The target is a TPR-like protein from Agaricomycetes.

Target sequence: MSLLLPQGVFYHPHAVCGTLLDQYWPSLTTQMSTGWASSVTPQSSTTDPAEAEAMRCLEEGTVKLEEGDVHAAKSLYRRSNEIKKSASSLFNLGVTHYHLKEYDDAISAWKESIALQPSSPDTHTNLASAYIISPVSRPDLALHHLEIASSLSPEDPEIAFNHAAVLEATGKLEESLEKYKLSQQYGVDRASVHIRNVSAKILAKRAQETQKTGKAE

Starting binder sequence: MSELERLEERLEILKGLKTRLKIQIIFANSALDELEERMEAMRRSGDDGDDEIIRKMPPPIERIKEMIEILKKKVKAIEAKIEDVEKKIEKEKK

In silico complex, binder last:
């Protein structure tokens, strides 16, 4: 299982595949760096000391994660969630669990996060990733969440790419091709290689089916 | 738990692992293509001197290619195990 990102955020030879997986599941990085402060309860007409402390823990957790201290980030996000449960604290807590390969805990945190904020394509995408990478992989659940993520963000080319990849890996080649084309249309140029590869697989499958119907014993 | 139930559970685990490995291959190929396109674009721009620092980084292209071959071998091994378990399931149902 050396194909997953090990503890620590720096480059490792066997983590290349794990690093590449994180690169092509971009919502983890984007949500960690941009969505956390904006997802926290708005600073409206009242100031709540507990909300302020919870927000501070979220911000400190992000700093620790960017420094590569995933354990410190996890503790801060857990504390933020204990002070005031929020979709953002649960999302970020799940991210730290995922990096530590605590996939059941990541799934649990992200399920709670979508219970609070159901219309989060990033959370559904992260759940899909966790269902794939867990020791007992559940591609059926991953596809379910990718279908939701695609419905929530139909023009997101990275979600379309991720959805296409899981469709391809599960043998749903025609659906995969359509999603790769959508991904390319909306800006993921590398999808072109995958369009060619999946098209070739479809043609090979059709040729095999024709060969079986015309095959002599 | 019956032997049939045990074999069916093993089959599901093996199928999930195969799917995960295939997804890893898909993403590794995508990363490889992106790196090759970035390096080709840098060569076309003609900034060879300024690109010297980038070329001194580890050459991940060969490492990614090696990882893809390892993953492909693992997929083939899992496919063989799936076929074996499927034969045992078919035998057990008789």

All structures and binding outcomes here are computed predictions rather than measurements.

The binder's Ile23 rests against target Ile132, Val166 and Ala169, Gln24 grazes target Ile133, and Phe27 lies on target Phe161, Asn162 and Ala165. Are Ile23Phe, Gln24Arg and Phe27Tyr together neutral for binding? No, they are predicted to be very detrimental. No reliable bound arrangement emerges. A ring at position 23 may crowd the site, though any of the three could be responsible.

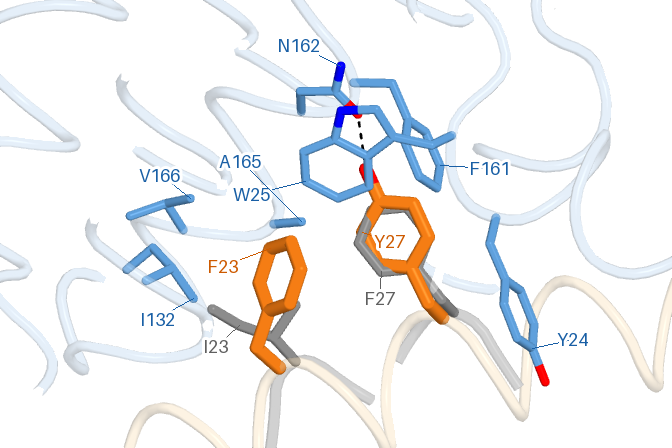
Phe27Tyr and Ile23Phe near target Ile132, Phe161 and Val166, with old side chains gray, new ones orange and target residues blue. The close-ups each come from a single predicted structure, whose polar contacts are dashed; the text goes by what most predictions agree on, which may be fewer bonds.

Would Gln24Met and Arg63Ala, replacing that grazing glutamine and an arginine with no stable contact, hurt binding? Yes, they are predicted to hurt. Met24 meets target Leu21 and Trp25, Ala63 meets target Tyr24, and the binder shifts. These added contacts do not explain the loss.

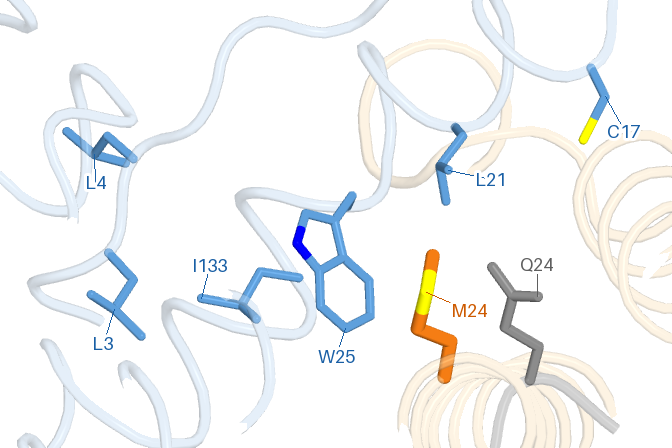
Gln24Met near target Leu21, Trp25 and Ile133.

Besides Phe27 on target Phe161, Asn162 and Ala165, the binder has Asp33 brushing target Arg190 and Val193. Is the Phe27Tyr, Asp33Ser variant a stronger binder than the starting design? Yes, it is predicted to be stronger, and it becomes the running best. Tyr27 keeps target Phe161 and Ala165, adds Leu21 and Trp25, and hydrogen-bonds to Asn162, while Ser33 settles on target Val193. Tyrosine plausibly suits a greasy patch with a polar edge, but either substitution may contribute.

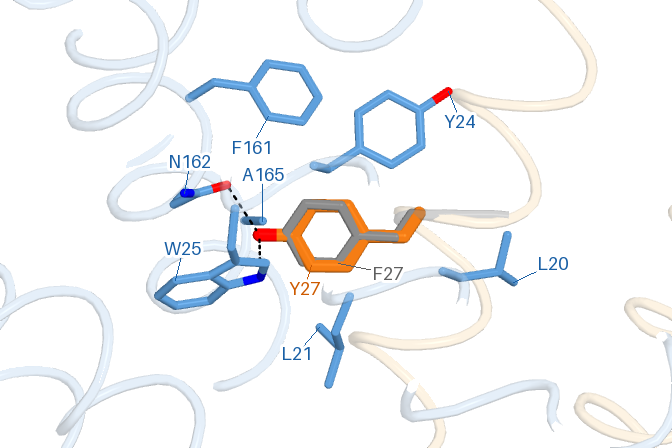
Phe27Tyr among target Leu21, Trp25, Phe161 and Asn162.

The binder's Arg20 lies on target Ile132 and Ile133 and hydrogen-bonds to the backbone of Ile133 and Ser134. Glu34 skims target Tyr24 and Arg190, and Leu35 has no lasting partner. Would Arg20Lys, Glu34Pro and Leu35Val change binding? Yes, it is modelled as weaker. In a shifted pose, Lys20 keeps both backbone bonds and trades target Ile132 for Ser137, while Pro34 and Val35 make no stable contact. Proline, which lacks a backbone amide hydrogen, may disturb the binder's first helix.

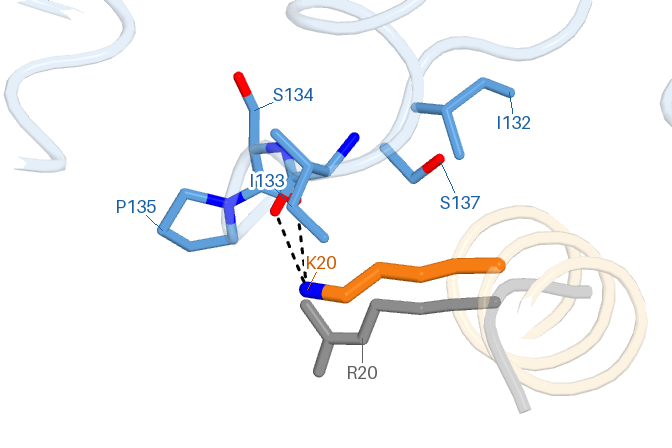
Arg20Lys beside target Ile132, Ile133, Ser134 and Ser137.

With the binder's Gln24 just reaching target Ile133 and Ala28 clear of the target, what are Gln24His and Ala28Pro likely to do to binding? They are predicted to diminish it. The binder moves, His24 still only grazes Ile133, and Pro28 brushes target Tyr24. A proline within the binding helix is again a reasonable suspect.

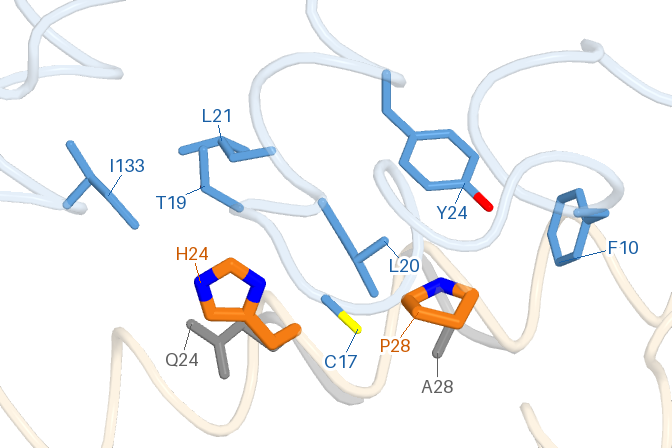
Gln24His and Ala28Pro near target Leu21, Tyr24 and Ile133.

The binder's Gln24 grazes target Ile133, Tyr27 bonds to target Asn162 amid hydrophobic neighbours, and Ala31 touches target Tyr24. If Gln24Gly, Tyr27Phe and Ala31Ser were the only differences from the running best, would binding remain the same? Yes, it is expected to stay about the same, and the running best stands. The pose adjusts, with Gly24 skimming target Leu21 and Ser31 staying on target Tyr24. Phe27 loses the hydrogen bond but lies against target Tyr24, Trp25, Phe161 and Ala165, suggesting that ring packing can suffice here.

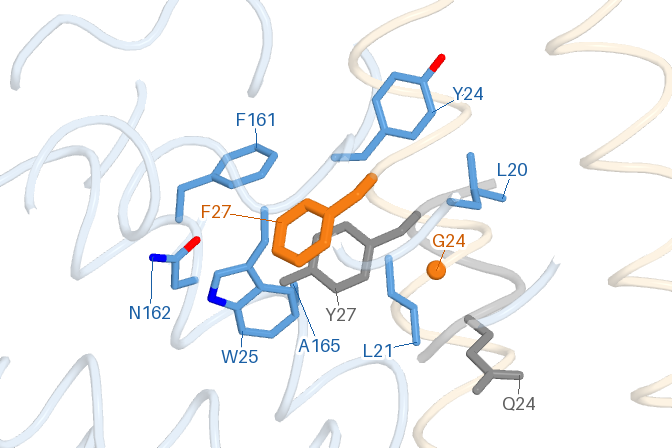
Tyr27Phe and Gln24Gly near target Leu21, Trp25 and Phe161.

The binder's Arg20 holds the backbone of target Ile133 and Ser134, Tyr27 bonds to target Asn162, and Arg63 has no regular partner. Are Arg20Val, Tyr27Phe and Arg63Tyr a neutral change? No, they are predicted to be detrimental. Val20 keeps only target Ile132, Phe27 stays in its aromatic patch without the bond, and Tyr63 grazes target Leu4. The binder shifts, and its Thr19 leaves target Ala169. Valine's side chain cannot donate hydrogen bonds, which likely matters here.

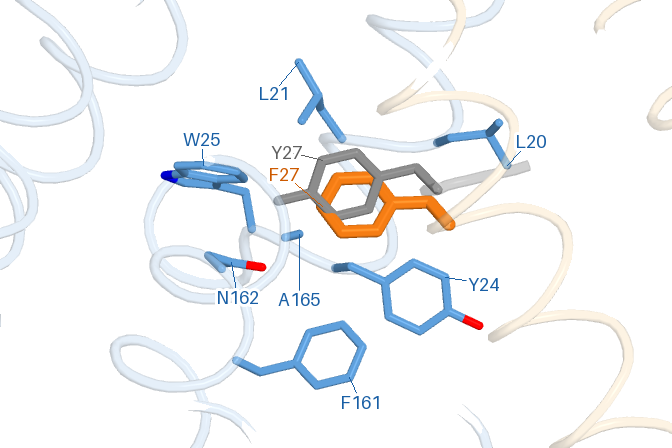
Tyr27Phe among target Leu21, Tyr24, Trp25 and Phe161.

Would Arg20Lys and Tyr27Met hurt, given that Arg20 bonds to the target backbone and Tyr27 spans target Leu21, Trp25, Phe161, Asn162 and Ala165? Yes, weaker binding is predicted. The pose changes, Lys20 bonds to target Ile133 but not Ser134, and Met27 retains only target Trp25 and Phe161. A flexible chain probably fills this patch less well than a ring.

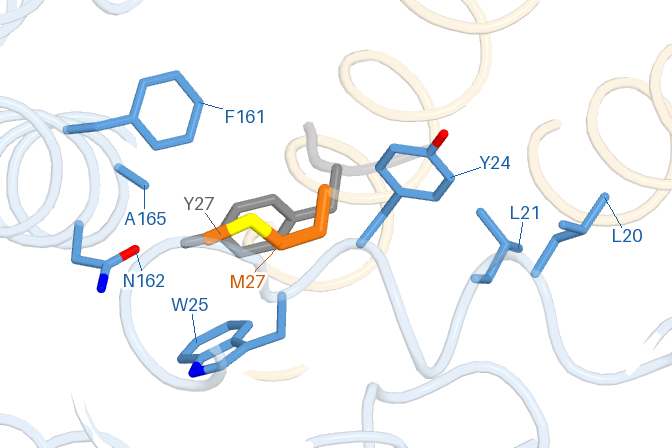
Tyr27Met near target Trp25, Phe161 and Asn162.

Starting from the same backbone-bonded Arg20 and well-packed Tyr27, is the Arg20Trp, Tyr27Arg variant a stronger binder than the running best? No, it is modelled as far weaker, with no dependable pose. Tryptophan may be too bulky beside the target's loop, and arginine brings charge to a largely hydrophobic patch.

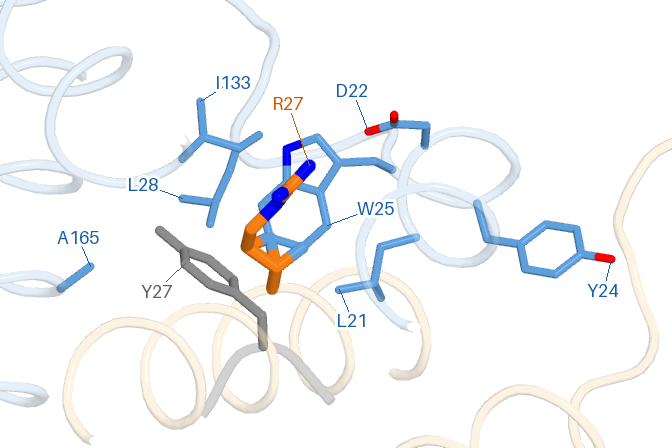
Tyr27Arg near target Leu21, Tyr24 and Trp25.

The binder's Arg20 bonds to target Ile133 and Ser134, Ser30 bonds to target Arg190 and His194, and Glu34 brushes target Tyr24 and Arg190. Would Arg20Trp, Ser30Ile and Glu34Val leave it binding any differently? Yes, much more weakly by prediction, and its placement is uncertain. Tryptophan is again suspect, but isoleucine also removes serine's hydrogen-bonding hydroxyl.

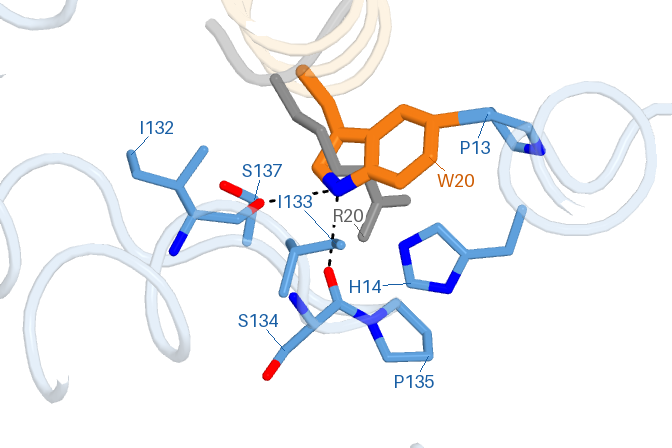
Arg20Trp beside target Ile132, Ile133 and Ser134.

The binder's Ile26 sits against target Ala165 and Glu168, and Glu34 lightly touches target Tyr24 and Arg190. What are Ile26Glu and Glu34Arg likely to do? They are expected to diminish binding sharply, leaving no trustworthy pose. Like charges may repel at both places, with Glu26 near target Glu168 and Arg34 near target Arg190.

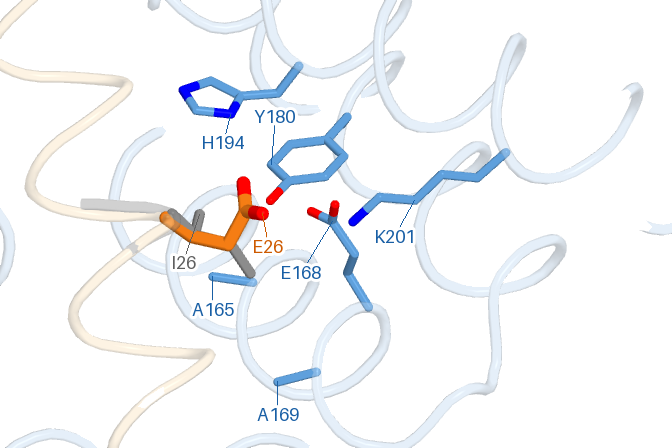
Ile26Glu, laid onto the earlier design's pose, near target Ala165, Glu168 and Ala169.

The binder's Arg20 bonds to the backbone of target Ile133 and Ser134, and Ala31 rests on target Tyr24. With only Arg20Met and Ala31Ser, would binding remain the same? No, it is predicted to decrease. As the binder shifts, Met20 touches only target Ile132 and Ser31 loses steady contact. Methionine has length but no donor group, so the missing backbone bonds are a plausible cause.

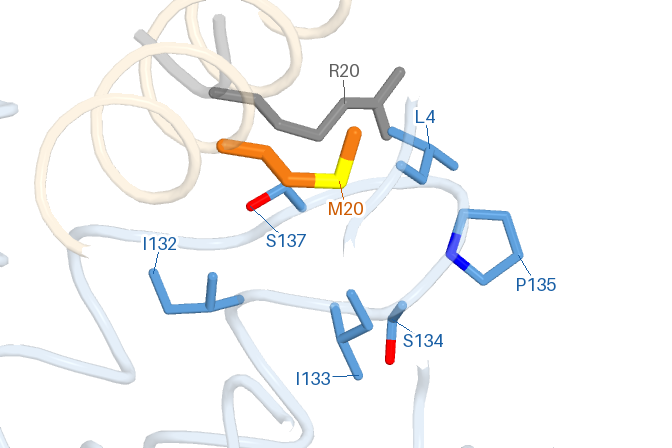
Arg20Met beside target Ile132, Ile133 and Ser134.

The binder's Glu12 and Ser45 have no consistent contacts, and Gln24 grazes target Ile133. Are Glu12Tyr, Gln24Phe and Ser45Ala neutral for binding? No, they are predicted to be beneficial, and all three enter the running best. Tyr12 lies against target Arg138 and hydrogen-bonds to Asp140, Phe24 contacts target Cys17 and Ile133, and Ala45 stays clear. The pose shifts, and Arg20 gains a backbone bond to target Ile132. The two rings probably help by extending the interface, though neither is tested alone.

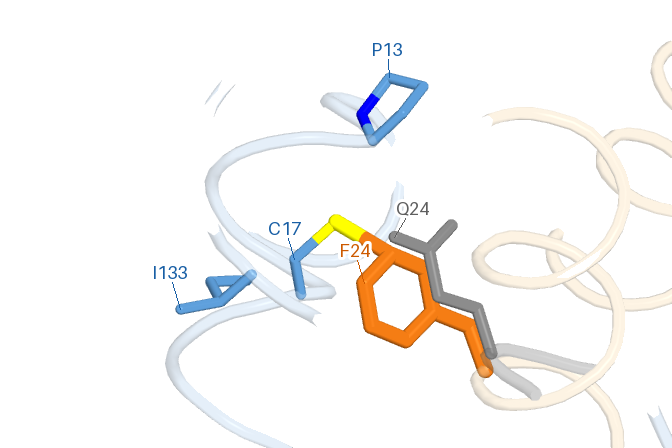
Gln24Phe near target Pro13, Cys17 and Ile133.

Now the binder's Thr19 touches target Pro139 and Ala169, Arg20 bonds to the backbone of target Ile132, Ile133 and Ser134, and Pro60 rests on target Leu5. Would Thr19Val, Arg20Asn and Pro60Met hurt? Yes, they are predicted to hurt. The binder moves and Val19 adds target Thr170, but Asn20 bonds only to Ile132 and Met60 merely skims Leu5. Asparagine may be too short to reach along the loop.

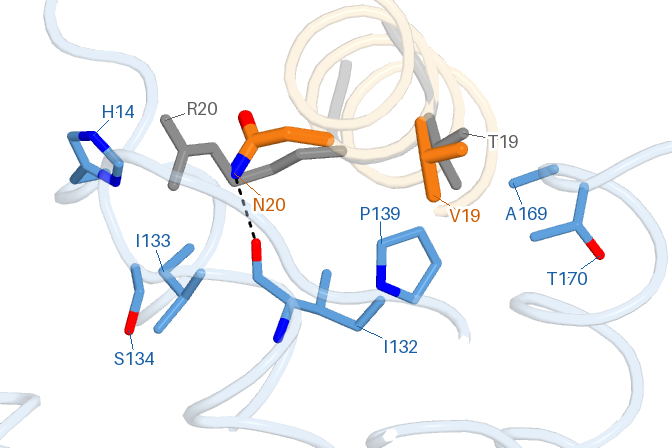
Arg20Asn and Thr19Val near target Ile132, Pro139, Ala169 and Thr170.

The binder's Thr19 still touches target Pro139 and Ala169, Arg20 holds the target backbone, and Asn29 brushes target His194. Is the Thr19Val, Arg20Lys, Asn29Ile variant a stronger binder than the running best? Yes, it is computed to be stronger, and it is kept. Val19 adds target Thr170, and Lys20 preserves the bonds to target Ile133 and Ser134. Ile29 covers target Val193 and His194, and Ile26 also reaches His194 as the pose shifts. Val19 and Lys20 each appeared in losing variants, so Ile29's hydrophobic packing is an attractive but unproven explanation.

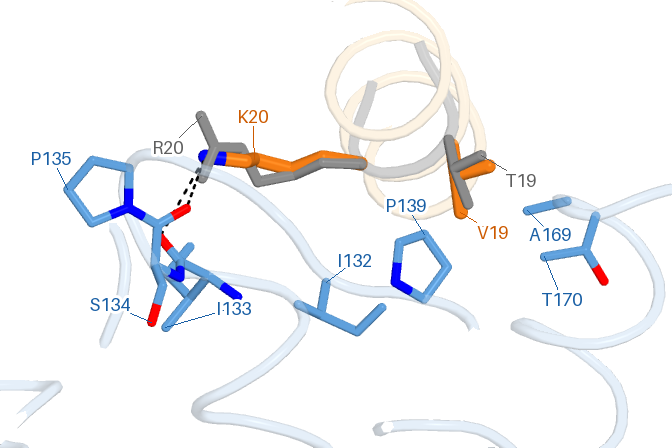
Arg20Lys and Thr19Val near target Ile133, Ser134, Pro139 and Thr170.

This last variant is the best overall, with a confidently modelled interface and far better predicted binding than the start.

Final binder sequence: MSELERLEERLYILKGLKVKLKIFIIYAISALSELEERMEAMRRAGDDGDDEIIRKMPPPIERIKEMIEILKKKVKAIEAKIEDVEKKIEKEKK

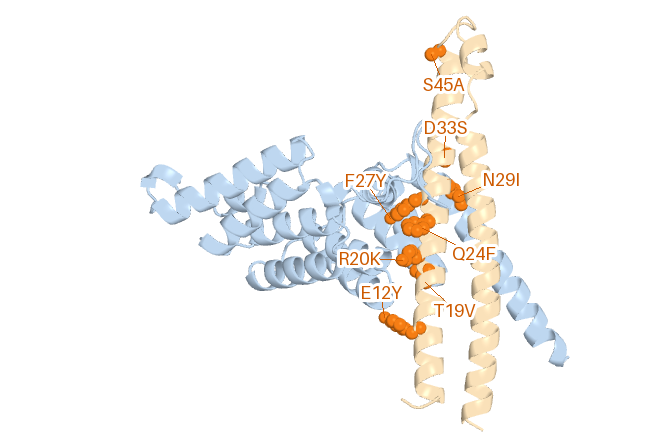
The final complex, with the target pale blue, the binder pale orange and side chains that differ from the start as orange spheres.

The predictions favor an interface carried by the binder's first helix. Position 20 suits a long, positively charged donor, arginine or lysine, for the backbone of target Ile133 and Ser134. Position 27 suits tyrosine or phenylalanine against target Trp25 and Phe161. Aliphatic side chains at 19, 23, 26 and 29 cover the target's surface around Ala165, Ala169 and Val193. The best design also has rings at 12 and 24, by target Arg138 and Ile133, and small residues at 30, 31 and 33, with Ser30 bonding to target His194.

Since substitutions always come in groups, the warnings are inferences. The predictions disfavor short, nonpolar or bulky aromatic residues at 20, non-aromatic ones at 27, proline within the binding helix, and like charges facing target Glu168 or Arg190. Extra bulk at 23 or 30 also deserves caution.